Client: The target is the Halobacterial output domain-containing protein from Halorubellus: MNAPSFEPTFDADDGRYHLECSWDGRDQPGLVVIQAVADVLGRDPLDLEPLQATVDVDALTKLLTRHETPSLLVTFEYADATVTIDRSGSVTIDPD

The starting nanobody, numbered sequentially like the target, is: EVQLVESGGGLVQAGGSLRLSCVASGITSNLDFVAWYRQPPGNERDWVATISDSGAKYADSVKGRFTVSRDNAKNTLYLQMNSLEPEDTATYYCWDQLRGIWGQGTLVTVSS

This is the structural model for those sequences.
Amino acid sequence: MNAPSFEPTFDADDGRYHLECSWDGRDQPGLVVIQAVADVLGRDPLDLEPLQATVDVDALTKLLTRHETPSLLVTFEYADATVTIDRSGSVTIDPD
Amino acid sequence: EVQLVESGGGLVQAGGSLRLSCVASGITSNLDFVAWYRQPPGNERDWVATISDSGAKYADSVKGRFTVSRDNAKNTLYLQMNSLEPEDTATYYCWDQLRGIWGQGTLVTVSS
């Protein structure tokens, strides 16, 4: 209830950062992406480029929150990282 | 076509109060990460306050005097400005960090 769910954890086996979210709950995909990428890069979220320049924020939310198969995977480069996000709530961040 | 429109600016005497509004249209999800900035005459645009799901943050120059809030049902961001001083004179802008859009601004003039 208190800590945000966008604190990625480093996985030494793949060299990437991972977090688990719930799109059925209160987590918003665009907000998770910008805050998690900022955290991984050690930057202030206000200093990152707007996410809309990379992906349509409203469309991303619709894709991830629709009640269809959980096999959708979206990968894009944002700021200095590659982001992979799916309908199950898995988010992976690979900094450049 | 997402748009942000500020309102509530005007002329006010020092010590007074104003409440600014920023209404978003054309969006299909919430205003999740939004901020107020201001540009004093002849100066650069300065950050004033931010509100997100993590709560609100304020510039030191306005702490205790300004309060930011939002109403997601109305897609509206508010800035309550109290104990206004002449140095608060500026054009105030709202900013949507996720979508990268500015409002057109509303002018606040604080007379001494």

Consultant: Every structure and every effect on binding described here comes from computation, not experiment.

Client: What about T50I+G100R? The binder's Thr50 in CDR2 only grazes target Leu46, and its Gly100 in CDR3 grazes target Pro50.

Consultant: The pair is predicted to be very harmful, and the variant has no reliable placement. Arginine may be too bulky for a glycine's spot, but either swap could be responsible. The starting design remains the reference.

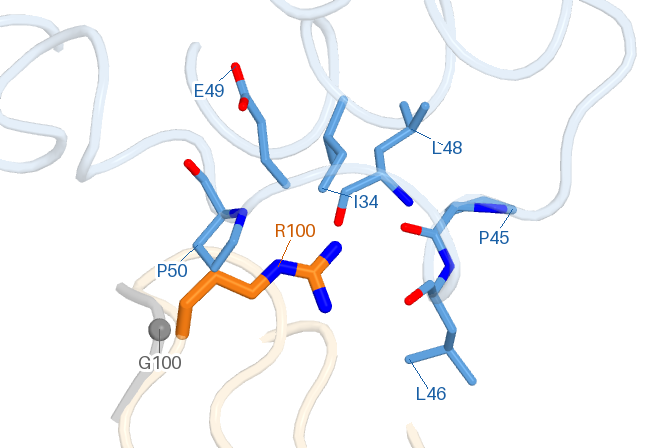
G100R laid onto the reference pose near target Leu46 and Pro50, with the old residue gray, the new one orange and target residues blue. These views use one predicted model apiece and draw its polar contacts as dashes; some don't hold up in repeat predictions, and the text doesn't count them.

Client: And F33Q? Phe33, in CDR1, rests against the target's Leu31, Pro45 and Leu46.

Consultant: It scores far below the reference, with no dependable binding mode. Those target residues form a nonpolar patch, which a flexible, polar glutamine probably covers less well than an aromatic ring.

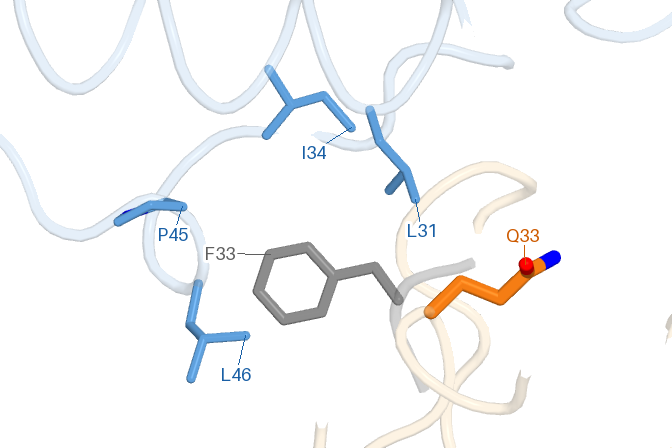
F33Q with target Leu31, Ile34, Pro45 and Leu46.

Client: Leu98 in CDR3 nestles against target Gly30, Leu31, Ile34 and Val57, and its backbone hydrogen-bonds to those of Leu51 and Gln52. What does L98I do?

Consultant: It is predicted to be very harmful, leaving the pose uncertain. Isoleucine is just as greasy but branches closer to the backbone, so this site seems to depend on shape too.

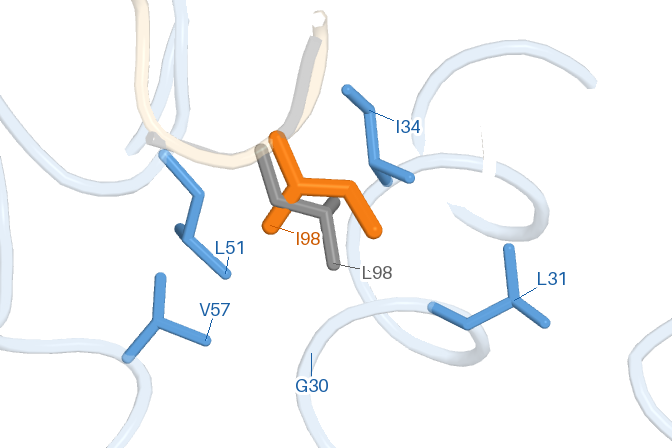
L98I laid onto the reference pose among target Gly30, Leu31, Ile34 and Val57.

Client: How does G100Y fare, replacing the glycine that brushes target Pro50?

Consultant: Far below the reference is where it scores. No convincing complex emerges, and I infer that a large ring lacks room there.

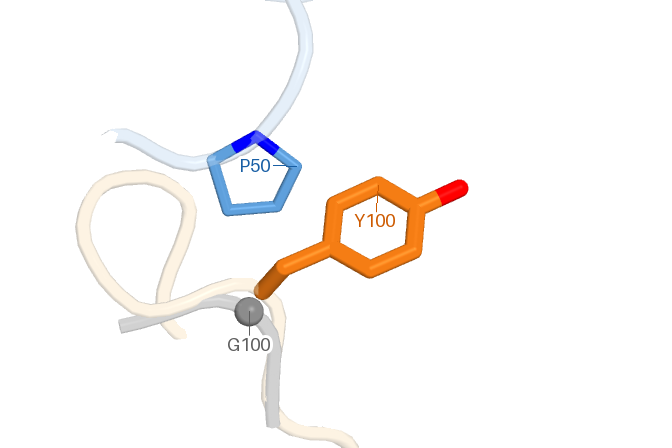
G100Y laid onto the reference pose beside target Pro50.

Client: Take T28K+L98N. Thr28 in CDR1 hydrogen-bonds to target Asp58, while Leu98 fills the site around target Leu31 and Ile34.

Consultant: This variant scores far below the reference and finds no settled position. Lysine might complement an aspartate, but it removes threonine's hydroxyl, and asparagine brings a polar amide into greasy surroundings. Their effects can't be separated.

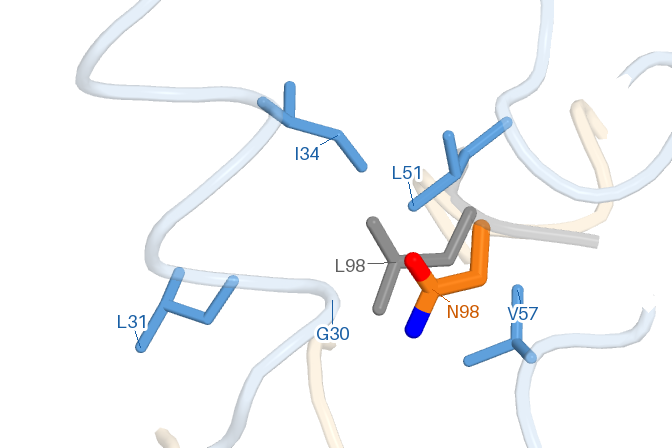
L98N with target Gly30, Leu31, Ile34 and Val57.

Client: Arg99 in CDR3 forms a salt bridge with target Asp58. What happens with R99H?

Consultant: The swap is predicted to be very harmful, with no trustworthy pose. Histidine is shorter and mostly neutral, so it probably cannot sustain the bridge.

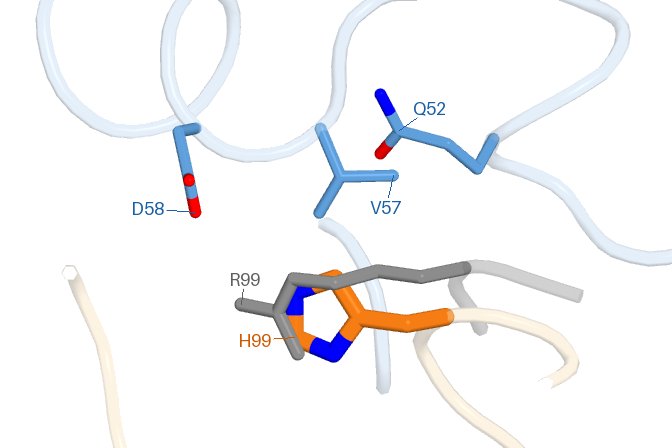
R99H near target Gln52, Val57 and Asp58.

Client: And R99P, at that same salt-bridging arginine?

Consultant: It too scores far below the reference, and its placement is unresolved. Proline removes the charge and a backbone hydrogen-bond donor, and may also distort the loop.

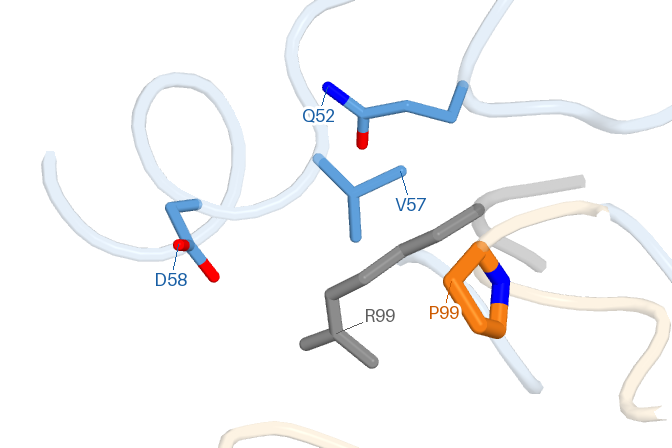
R99P near target Gln52, Val57 and Asp58.

Client: What about F33Y+G100A? Phe33 covers target Leu31, Pro45 and Leu46, and Gly100 just reaches target Pro50.

Consultant: The pair is predicted to be helpful and becomes the reference. The pose shifts: Tyr33 lies against target Pro4, Gln28 and Leu31, while Ala100 meets Ile34 and Pro50. The binder's Val2 now touches target Gln52, its Tyr37 touches Leu46, and its Thr28 adds a backbone hydrogen bond to Asp58. Binder Asp32 gives up its packing against Gln28 and Leu31, and Asp53 leaves Leu31.

CDR3 also resettles, with Arg99 taking over Leu98's backbone pairing. Plausibly tyrosine preserves a useful ring while alanine's methyl fills a small gap, but neither swap can take the credit alone.

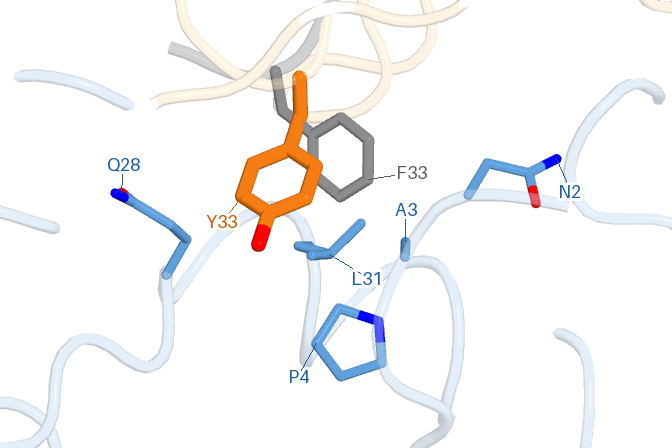
F33Y near target Pro4, Gln28 and Leu31, with the old binder laid onto the new pose.

Client: Arg99 now pairs its backbone with target Leu51 and Gln52, leans on Gln52 and Val57, and bridges to Asp58. How does R99S do?

Consultant: It scores far below the new reference, without a reliable fit. Serine could offer the same backbone, so the loss of arginine's reach and charge is the likelier cause.

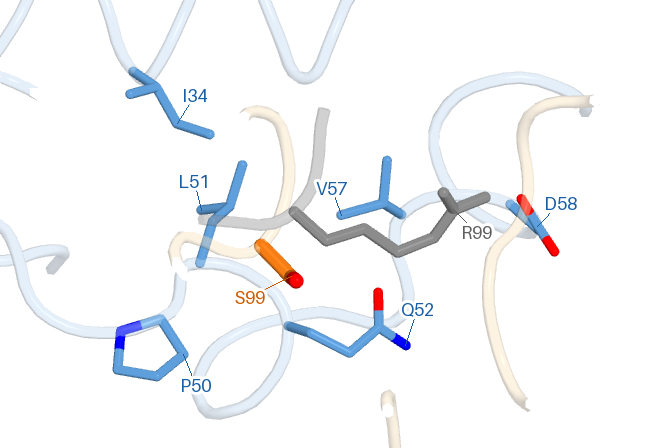
R99S laid onto the reference pose near target Leu51, Gln52, Val57 and Asp58.

Client: And R99Y, in place of the same contacts with target Leu51, Gln52, Val57 and Asp58?

Consultant: That is predicted to be harmful, though less severely. The binder adopts a different pose, in which Tyr99 touches Val57 and hydrogen-bonds to Asp58. Tyrosine seems long enough to recover part of arginine's role, but the salt bridge and this residue's backbone pairing are gone.

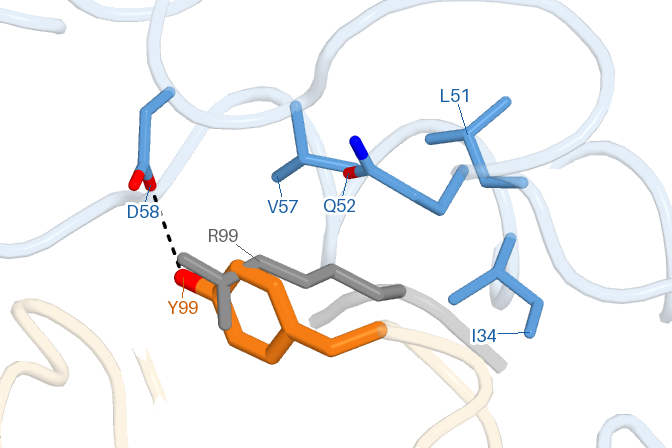
R99Y with target Leu51, Gln52, Val57 and Asp58.

Client: Thr28 hydrogen-bonds to target Asp58 through both backbone and side chain. What does T28V do?

Consultant: The variant scores far below the reference, and no clear pose survives. Valine has nearly threonine's shape but no hydroxyl, which suggests that the side-chain hydrogen bond matters.

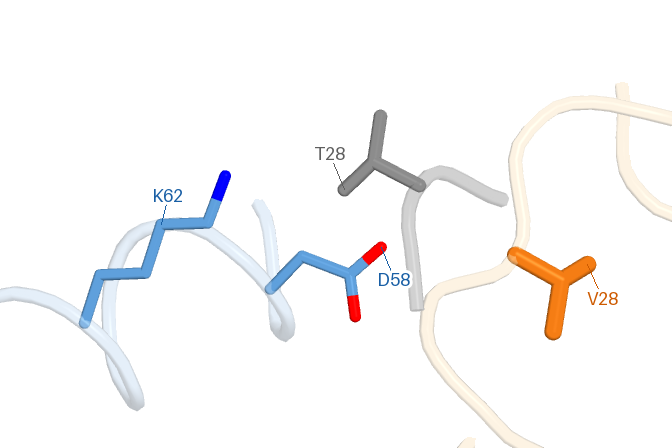
T28V near target Asp58 and Lys62.

Client: What about I101N? Ile101, in CDR3, sits against target Gln52.

Consultant: The swap is predicted to be very harmful, and the docking becomes uncertain. Asparagine may lack the nonpolar bulk needed here, although that modest contact hardly explains so large a drop.

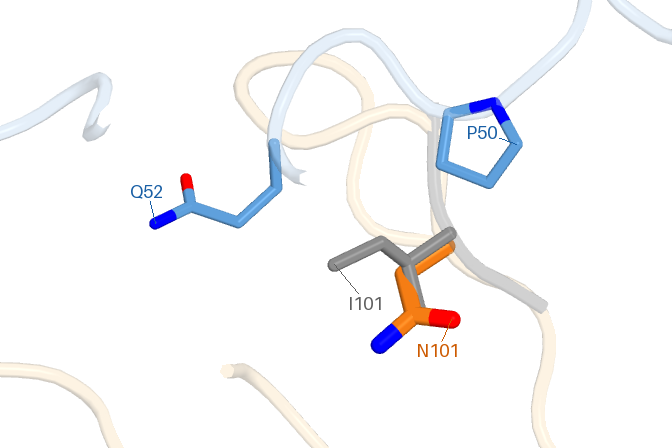
I101N laid onto the reference pose by target Pro50 and Gln52.

Client: And I101L, for the same isoleucine beside target Gln52?

Consultant: It is predicted to be harmless, scoring about level with the reference, which keeps Ile101. Leu101 touches target Pro50 instead, so a similar hydrophobic side chain can apparently trade one contact for another.

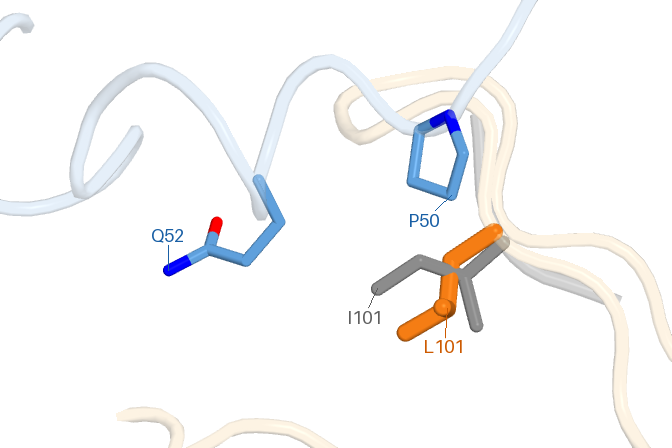
I101L with target Pro50 and Gln52.

Client: How does R99H fare in the current reference, where Arg99 engages target Leu51, Gln52, Val57 and Asp58?

Consultant: Again it scores far below, with no credible placement. Histidine's short reach and weak charge appear no better suited to the shifted pose.

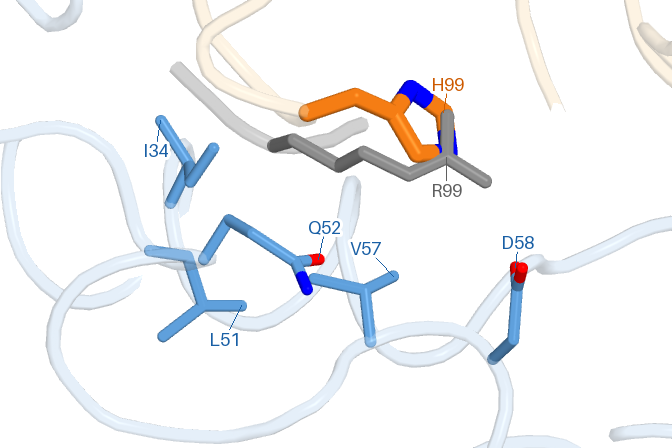
R99H among target Ile34, Leu51, Gln52, Val57 and Asp58.

Client: Trp95, at the base of CDR3, now presses against target Leu46. What about W95F?

Consultant: This is predicted to be very harmful, leaving no well-defined complex. The smaller ring may cover Leu46 less fully or support the loop less well.

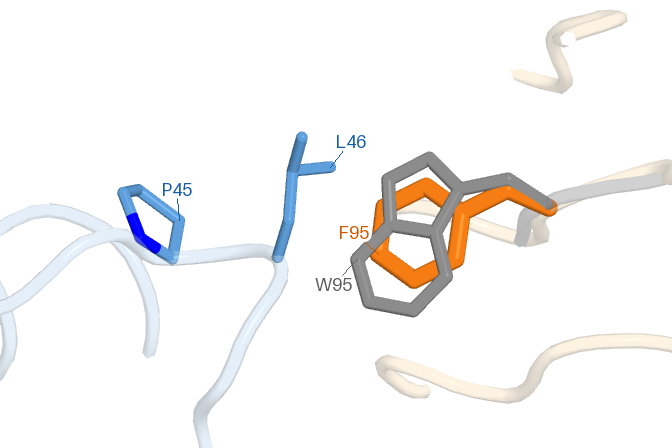
W95F laid onto the reference pose beside target Pro45 and Leu46.

Client: Consider L98D+A100Y. Leu98 now contacts target Gln28 and Leu31, and Ala100 contacts Ile34 and Pro50.

Consultant: Together they score far below the reference and yield no dependable pose. Aspartate puts a charge next to Leu31, and tyrosine may crowd alanine's niche. Both readings fit earlier variants, but the blame can't be divided.

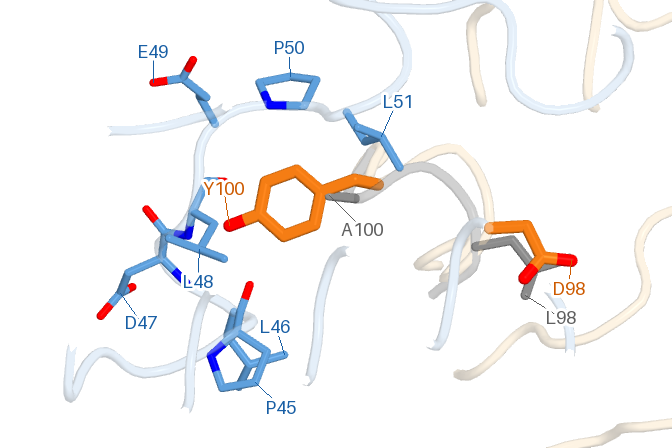
L98D+A100Y laid onto the reference pose near target Pro45, Leu46, Pro50 and Leu51.

Client: What of D32M+I101M? Asp32 in CDR1 hydrogen-bonds to target Gln28, and Ile101 touches Gln52.

Consultant: The combination is predicted to be harmful. In a changed pose, Met32 rests on target Leu31 and Met101 has no lasting target contact. The added packing may not repay the lost interactions, though neither swap is isolated.

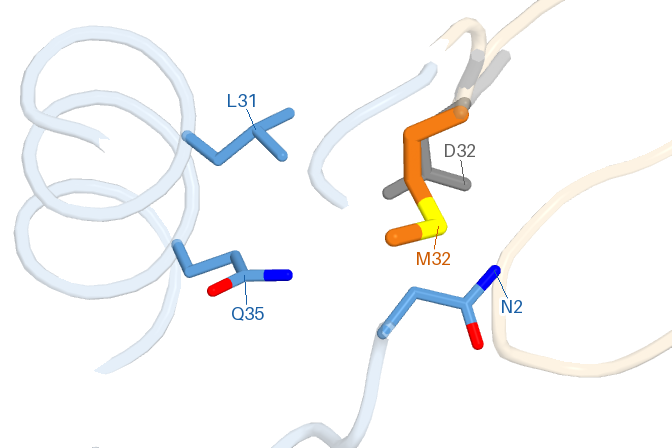
D32M near target Asn2, Leu31 and Gln35, with the old binder laid onto the new pose.

Client: And S52Y? Ser52, in CDR2, makes no consistent contact with the target.

Consultant: It scores above the reference and replaces it. Tyr52 hydrogen-bonds to the backbone of target Asn2, while Tyr33 loses its contact with Pro4. The longer side chain probably spans a gap to the target's N-terminal loop that serine cannot.

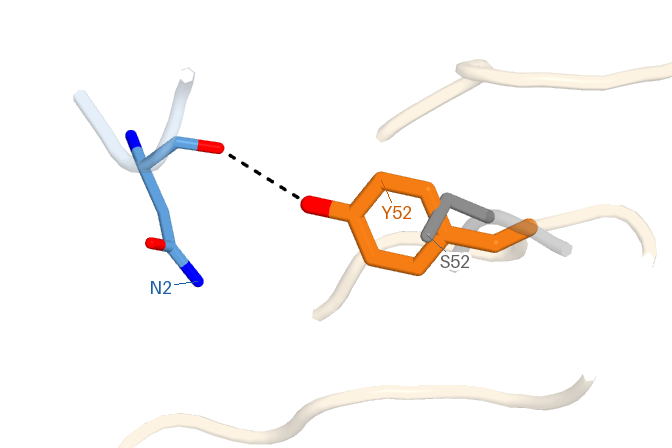
S52Y with target Asn2.

Client: Which design is best overall?

Consultant: The one carrying F33Y+S52Y+G100A, which scores far above the start and has a confidently predicted interface: EVQLVESGGGLVQAGGSLRLSCVASGITSNLDYVAWYRQPPGNERDWVATIYDSGAKYADSVKGRFTVSRDNAKNTLYLQMNSLEPEDTATYYCWDQLRAIWGQGTLVTVSS

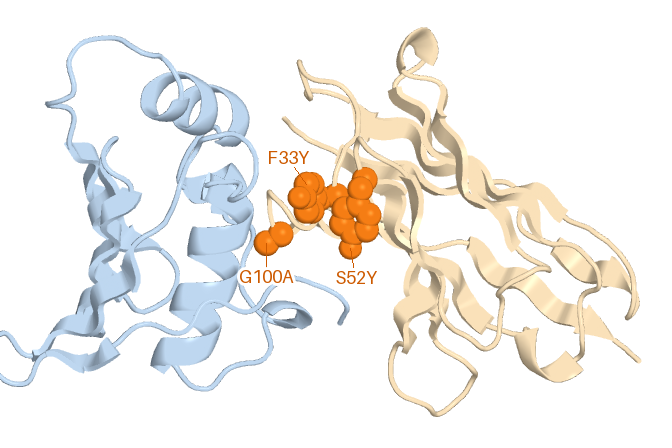
The whole final complex, with the target pale blue, the binder pale orange and side chains that differ from the start as orange spheres.

Client: So what does this target want from a binder?

Consultant: The predictions favor holding target Asp58 with hydrogen bonds from Thr28 and Ser29 and a salt bridge from Arg99, whose backbone also pairs with target Leu51 and Gln52. Around target Leu31, they favor leucine at binder position 98 and an aromatic ring at 33. Trp95 covers target Pro45 and Leu46, joined at Leu46 by framework Tyr37 and Trp102.

Position 100 appears to need a small residue against target Ile34 and Pro50, with alanine favored in the company of Tyr33. Isoleucine or leucine suits 101, and tyrosine at 52 reaches the backbone of target Asn2.

The predictions argue against replacing Arg99, removing the hydroxyl at 28, shrinking Trp95, adding bulk at 100, or putting polar amides at 33 or 101. At 98, polar residues appear only in poorly scoring pairs, and even isoleucine is disfavored in the starting pose.